The target is a phospholipase A2/esterase from Aeropyrum, possibly a single domain of it: MGVNEAYEALLRACGDGDFEECRSGYQRFLEEACREAGTCPKRRSSGAGRGKYVWVESIIRSGVPDGRSRLILYVISRYLVNVKGLEPGEAEAVIDEFLRVCCEKHGNCRKIYKSWIRNVLRRVREGGWRPWTLERIRSEDPELYRIIEPIVSAGGG

The starting design is a 63-residue minibinder: QKSSKFLFEIEFNLKTPEGEEYEQTILASKIEKDGKTYLRLLTINRFLKSLQSYFDYEDFEIN

This is the structural model for those sequences.
């Protein structure tokens, strides 16, 4: 039994609408994939702690009280798509979670339209745009820098 | 308006060994790159007390 057979069984289990069968299929697929790969990841996402982009992952994780749209446009969308290699729909899911954290943790619950987010992601992918550096933010948007500074200082950036 | 569609989405309510509650969402996509096909599992873990969320993903080759 290979990973391809487990994959097809997973698609059938999740496609037929039975939630518990879908969960069971996911677990079996993961076991087969880990066995074929020779390793099995077991942890919550802890890989965000190192590298030159740790400050970006810290911002996504912790949210911000202000500057959400500028961070999405200048930093987060570009990181997710052009550094992490996520497809726009995957990046949108992560941005939605960032916005949820901003609302729940910082009280910034104003709507940002999904169409705007999707358009940013499309343009960022097409343009191959890189995230702004911390230095560029500091020089060109010092108010935004002040907002994110406590977060990025903790990340060692 | 077309939105991205995932093959499936699964949600878990879990606890760390230290007892901290978190919600885990798994979003699955089929990814084509370099002539190969992968199942990508995007994970979002939302910690209910700290209100922080983590993400990561893993690609598993299929075919």
């Amino acid at each position: 039994m290979g990973v391809n057979e487990a994959y097809e069984a997973l698609l059938r289990a999740c496609g037929d609408g039975d939630f518990e069968e879908c969960r069971s299929g996911y677990q079996r697929f993961l076991e087969e994939a880990c066995r074929e790969a020779g390793t099995c990841p077991k942890r919550r996402s802890s890989g965000a702690g190192r590298g030159k982009y740790v400050w970006v992952e810290s911002i996504i994780r912790s949210g911000v009280p202000d500057g959400r749209s500028r961070l999405i446009l200048y930093v987060i969308s570009r990181y997710l798509v052009n550094v992490k290699g996520l497809e726009p729909g995957e990046a949108e899911a992560v941005i939605d979670e960032f916005l949820r954290v901003c609302c729940e943790k910082h009280g910034n619950c104003r709507k940002i339209y999904k169409s705007w987010i999707r358009n940013v992601l499309r343009r960022v992918r097409e343009g191959g745009w890189r995230p702004w550096t911390l230095e560029r933010i500091r020089s060109e948007d010092p108010e935004l820098y002040r907002i994110i500074e406590p977060i990025v200082s903790a990340g060692g950036g | 308006q077309k939105s991205s569609k995932f093959l499936f989405e699964i949600e878990f309510n879990l606890k760390t060994p230290e007892g901290e509650e978190y919600e885990q969402t798994i979003l699955a996509s089929k990814i084509e790159k370099d002539g190969k096909t992968y199942l990508r599992l995007l994970t979002i873990n939302r910690f209910l007390k700290s209100l922080q969320s983590y993400f990561d993903y893993e690609d598993f080759e299929i075919n």

The binder lays four strands against a mostly helical site. One part is largely hydrophobic, lined by target Tyr7, Leu10, Leu11, Cys14, Tyr26 and Phe29. The other mixes target Ile60, Leu80 and Val94 with charged residues such as Arg61, Lys84, Glu90, Glu97, Glu104 and Lys105. All structures and binding effects described here are computed, not measured. Each mutant is compared with the parent sequence, meaning the best design so far.

L51K is predicted to be helpful and becomes part of the parent sequence. On strand 4, the lysine packs against target Glu104 and Lys105 just as the leucine does, while binder Ile44 loses touch with target Ala93. No new salt bridge appears, but a flexible chain with a charged tip probably suits this polar patch better.

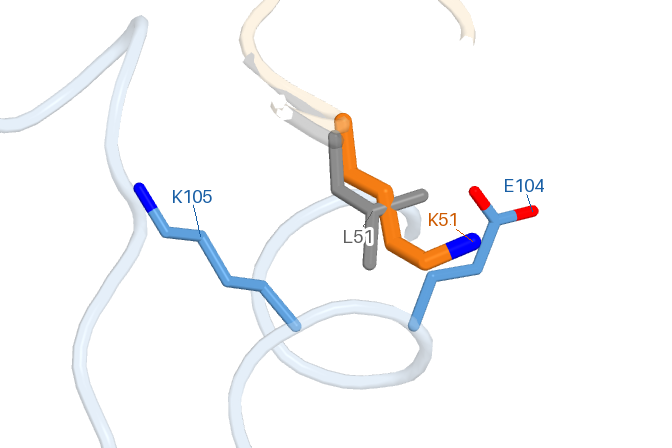
L51K beside target Glu104 and Lys105, with the old side chain in gray, the new one in orange and target residues in blue. Dashes in these pictures mark polar contacts in a single prediction; the discussion ignores those that don't recur across predictions.

I44H ranks far worse. In the parent sequence, Ile44 on strand 3 rests against target Glu97, whereas the mutant cannot be placed reliably on the target. A polar, flat ring may be a poor substitute for a branched hydrocarbon here.

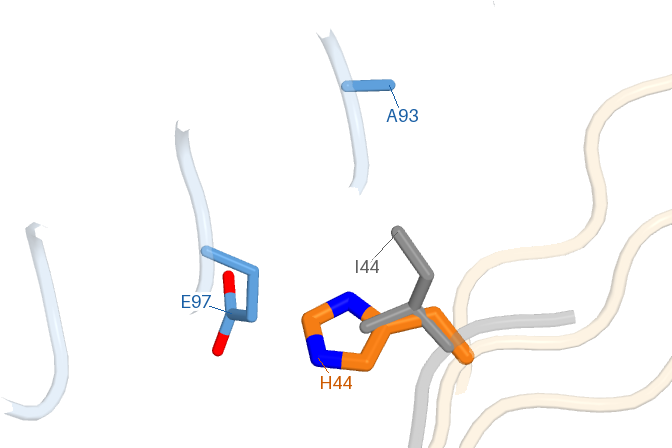
I44H laid onto the parent's pose, with target Ala93 and Glu97.

I26L+L39N+F55E is expected to be a much weaker binder. Ile26 normally packs on target Tyr26, Leu39 on target Tyr7 and Phe29, and Phe55 among target Glu57, Ile60, Leu80, Lys84 and Val94. No dependable binding arrangement emerges. Putting polar groups into hydrophobic sites is a plausible cause, though the mutations cannot be judged separately.

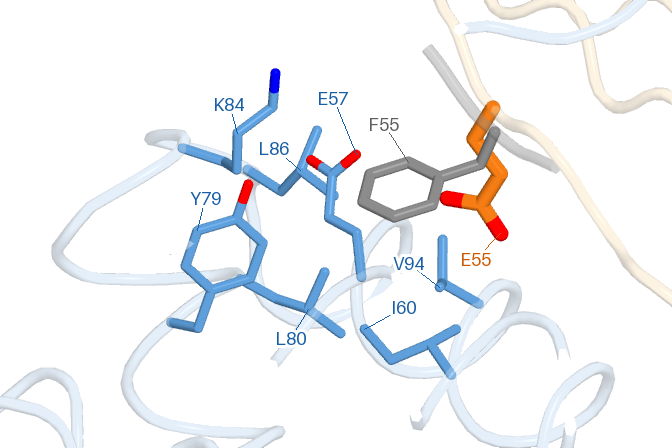
F55E laid onto the parent's pose, with target Glu57, Ile60, Leu80, Lys84 and Val94.

S3Y+I26W+I62F underperforms badly in silico. Trp26 still meets target Tyr26, but Phe62 loses the isoleucine's contact with target Tyr7, and Tyr3 finds no stable partner. The binder shifts, breaking the salt bridges from its Arg46 to target Glu104 and its Asp56 to target Lys84. The added bulk may not fit.

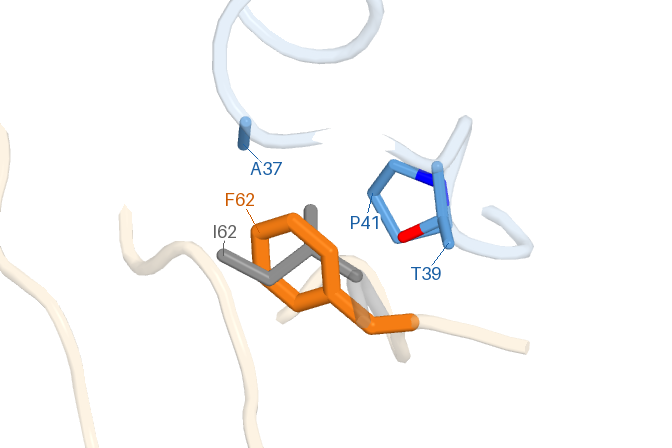
I62F with the old binder laid onto the new pose, near target Ala37, Thr39 and Pro41.

With R40K, predicted affinity decreases sharply. Arg40 on strand 3 hydrogen-bonds to the backbone of target Gly85 and forms a salt bridge with target Glu90. Lysine keeps the charge, yet the mutant's position on the target becomes uncertain. Arginine's longer reach and broad guanidinium group are probably needed to hold both partners.

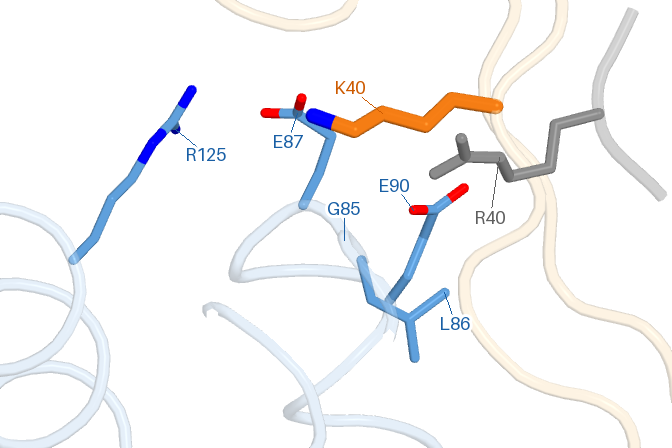
R40K laid onto the parent's pose, with target Gly85, Leu86, Glu87 and Glu90.

F8I+K30F+K51H is predicted to be very harmful. Phe8 on strand 1 covers target Leu10, Leu11 and Cys14, but isoleucine reaches only Leu10. Phe30 makes no lasting contact, and His51 hydrogen-bonds to target Glu104 while leaving Lys105. The binder also moves. Poorer hydrophobic coverage may contribute to the result.

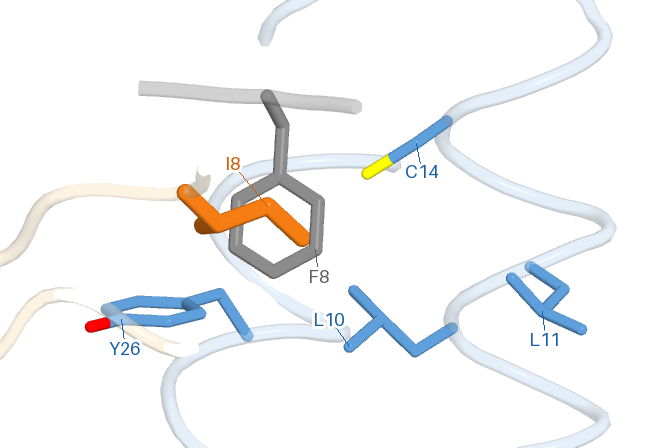
F8I with target Leu10, Leu11, Cys14 and Tyr26.

I10A+S53P+D56L ranks much worse, and the model finds no convincing complex. In the parent sequence, Ile10 packs on target Cys22 and Tyr26, Ser53 pairs backbone to backbone with target Arg61, and Asp56 forms a salt bridge with target Lys84. Proline lacks a backbone NH and could upset that pairing, but lost packing or charge could matter too.

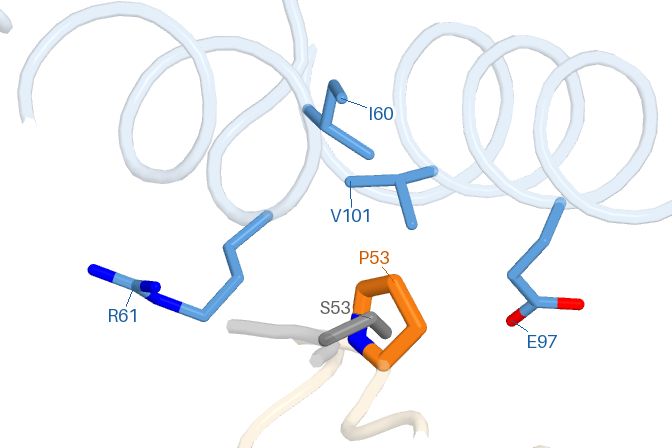
S53P with target Ile60, Arg61, Glu97 and Val101.

F12Q is expected to bind far more weakly. The phenylalanine on strand 1 lies against target Arg23 and Tyr26, and with glutamine the binder has no reliable placement. This lone mutation suggests that the ring's broad nonpolar face is important.

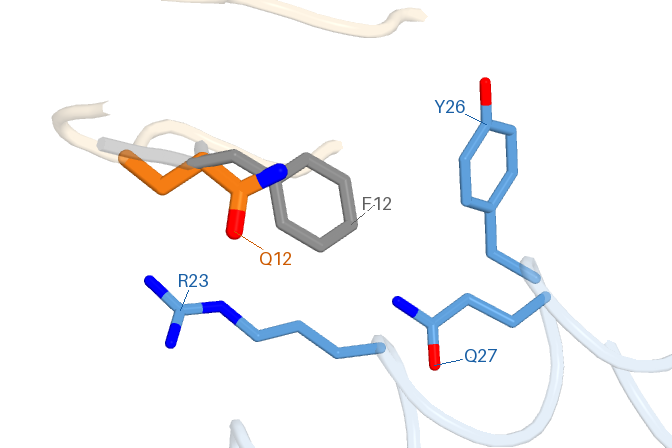
F12Q laid onto the parent's pose, with target Arg23, Tyr26 and Gln27.

S53G is predicted to be harmless, ranking about level with the parent sequence, which is kept. Glycine gives up the serine's hydrogen bond to target Glu97 but preserves the backbone pairing with target Arg61. The salt bridge from binder Asp56 to target Lys84 also disappears. Both that bridge and the serine side chain therefore seem dispensable.

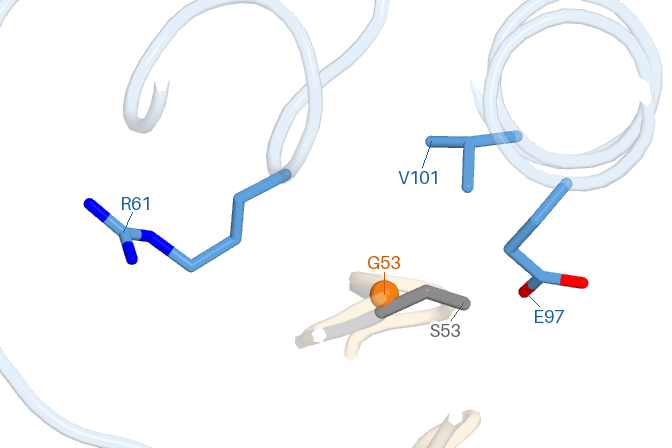
S53G with target Arg61, Glu97 and Val101.

For F8Y+F12Y+K51S, predicted affinity decreases greatly. Tyr8 leaves target Leu10 and Leu11, keeping Cys14 and picking up Tyr26. Tyr12 trades its packing on target Arg23 and Tyr26 for contact with Gln27 and hydrogen bonds to the backbone of Arg23 and Gln27. Ser51 only grazes the target. The new hydrogen bonds apparently do not make up for the combined loss of packing.

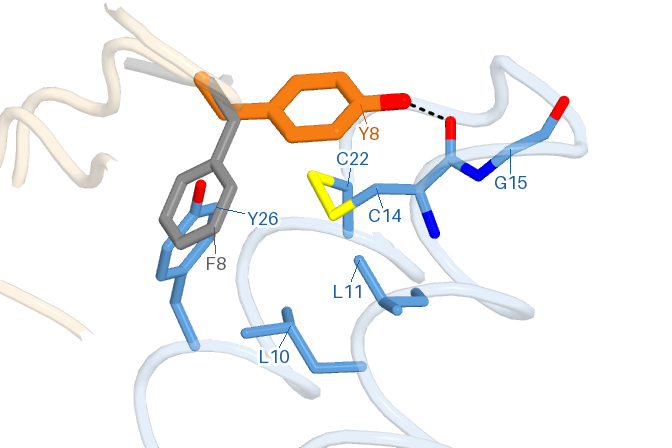
F8Y with target Leu10, Leu11, Cys14, Cys22 and Tyr26.

K2W underperforms in silico. In the binder's N-terminal loop, the lysine merely brushes target Arg118 and the tryptophan brushes target Asp96. Farther away, binder Asp56 and Tyr57 lose their salt bridge and packing, respectively, with target Lys84. The local contacts do not explain the decline.

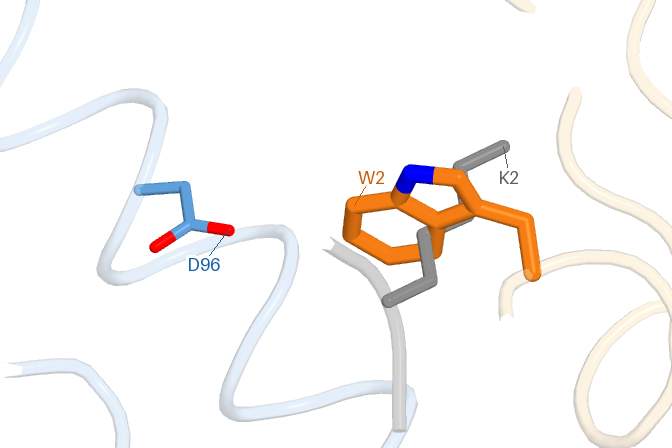
K2W with the old binder laid onto the new pose, near target Asp96.

F6K+N45K+Q52D is expected to be a weaker binder. Lys6 loses the phenylalanine's packing on target Glu90, Lys45 has no steady partner, and binder Ile10 comes off target Tyr26. Asp52 stays against target Arg61 and swaps a hydrogen bond to Ser62 for a salt bridge with Lys105. That charge pairing looks favorable, but the companion mutations obscure its value.

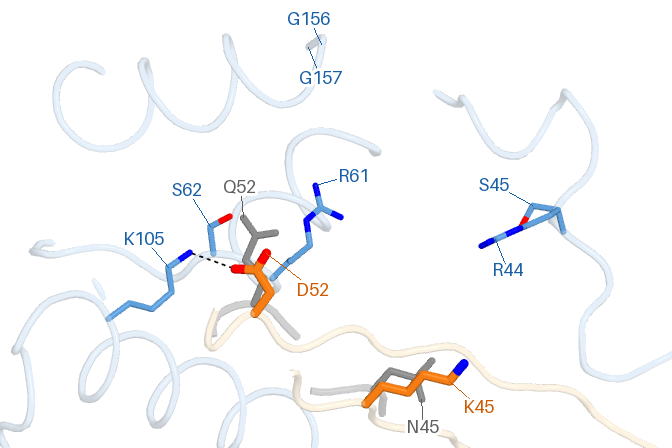
Q52D and N45K with target Arg44, Ser45, Arg61, Ser62 and Lys105.

Y57I is predicted to be strongly harmful. The tyrosine on strand 4 packs on target Lys84 and Leu86 and hydrogen-bonds to the Lys84 backbone. Isoleucine keeps only the Leu86 contact, and the binder slips into a different position. The ring and its hydroxyl probably help hold this edge in place.

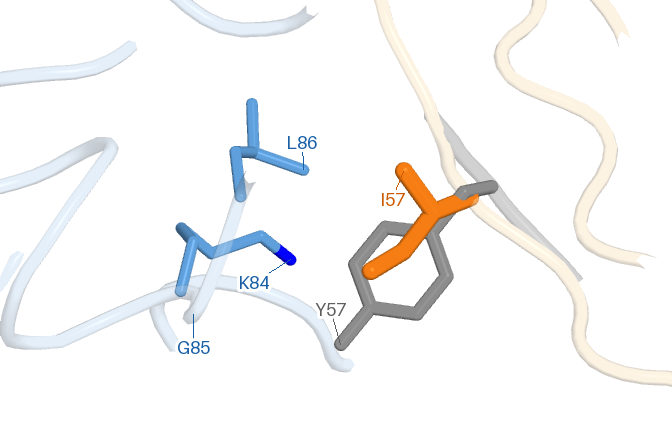
Y57I with target Lys84, Gly85 and Leu86.

R40E+K51Q+F60V ranks far worse and yields no trustworthy complex. Glu40 would put a negative charge where arginine pairs with target Glu90, and Gln51 removes the charge beside target Glu104. Val60 shrinks a side chain that spans target Phe29, Leu30, Ala33 and Pro41. Given R40K, losing the arginine may be enough to explain this.

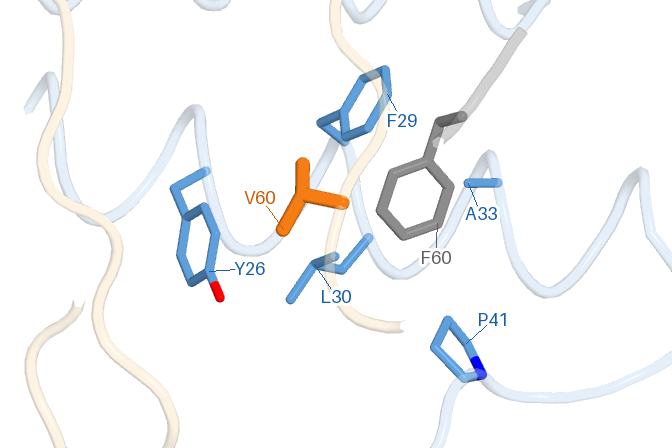
F60V laid onto the parent's pose, with target Phe29, Leu30, Ala33 and Pro41.

F8Q+R46I+F55Y underperforms by a wide margin in silico, and its placement is unresolved. Gln8 brings a polar group to the patch around target Leu10, Ile46 cannot form the arginine's salt bridge with target Glu104, and Tyr55 adds a hydroxyl near target Leu80 and Val94. Any of these could be responsible.

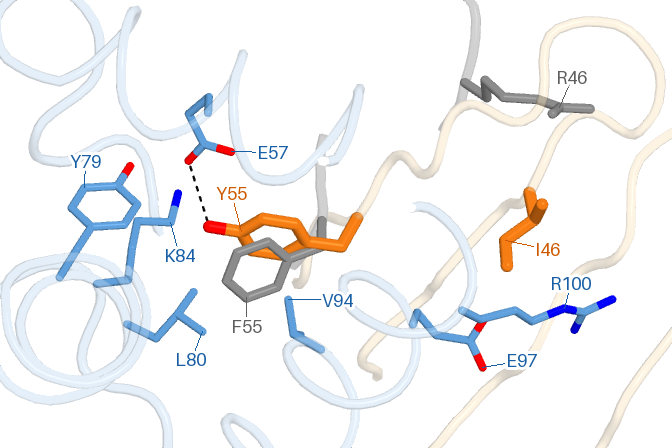
F55Y and R46I with target Glu57, Leu80, Lys84, Val94, Glu97 and Arg100.

With S4I+F55S+F60L, predicted affinity decreases. Ile4 gains packing on target Gly89, but Ser55 gives up the phenylalanine's packing and makes only a backbone hydrogen bond to target Lys84. Leu60 keeps target Phe29 and Pro41 while losing Leu30 and Ala33. The smaller side chains likely leave hydrophobic surface uncovered, although the binder still docks.

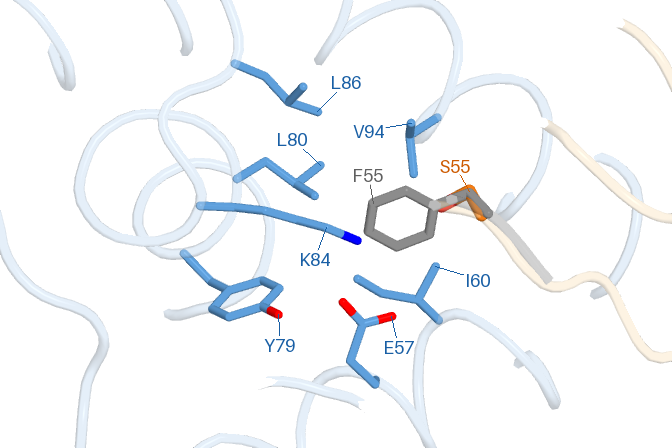
F55S with target Glu57, Ile60, Leu80, Lys84 and Val94.

Q52E+D56H+E58M outperforms the parent sequence in silico and is carried forward. Glu52 keeps the glutamine's packing on target Arg61 and hydrogen bond to Ser62, and adds a salt bridge with Lys105. Its extra length over aspartate may let it do all of this. His56 leaves target Lys84 to pack on Arg43 and Arg44, while Met58 loosens its predecessor's contact with target Pro41. Binder Arg46 loses its bridge to target Glu104, and binder Tyr57 its packing on Lys84. Glu52 is a plausible source of the gain, but no mutant tests it alone.

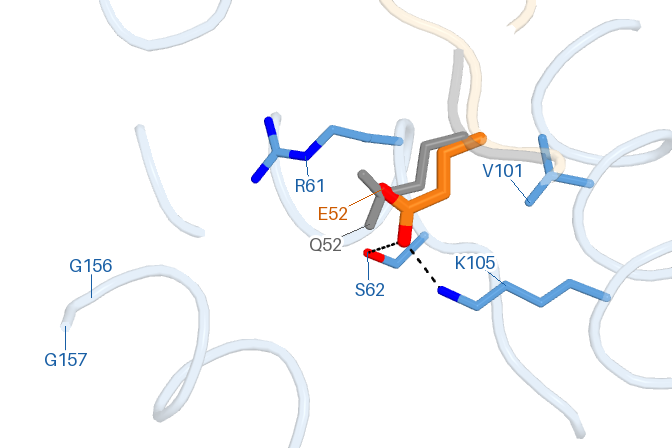
Q52E with target Arg61, Ser62, Val101 and Lys105.

The best design overall carries L51K+Q52E+D56H+E58M and ranks far better than the start, with a confidently predicted interface: QKSSKFLFEIEFNLKTPEGEEYEQTILASKIEKDGKTYLRLLTINRFLKSKESYFHYMDFEIN

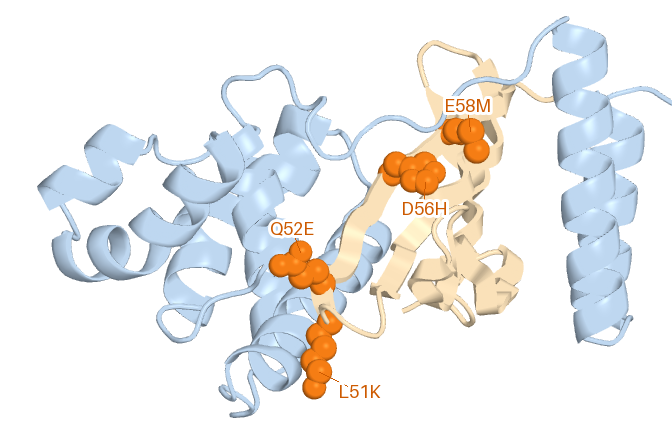
The final complex, with the target in pale blue, the binder in pale orange and side chains that differ from the start as orange spheres.

For this target, the predictions favor keeping the hydrophobic contacts and tuning the charged rim. Single mutations give the clearest evidence, supporting binder Phe12 against target Arg23 and Tyr26, Arg40 between target Gly85 and Glu90, Ile44 against target Glu97, and Tyr57 at target Lys84 and Leu86. Combined mutations suggest, less firmly, keeping phenylalanine at binder positions 8, 55 and 60 and aliphatic side chains at 10, 26, 39 and 62.

On the rim, the predictions favor lysine at binder position 51 beside target Glu104, and glutamate at 52 near target Lys105, the latter seen only together with His56 and Met58. Position 53 seems to need its backbone pairing with target Arg61 more than its side chain. They disfavor shrinking the hydrophobic side chains or making them polar, adding bulky aromatics to the terminal loops, and replacing Arg40, even with lysine.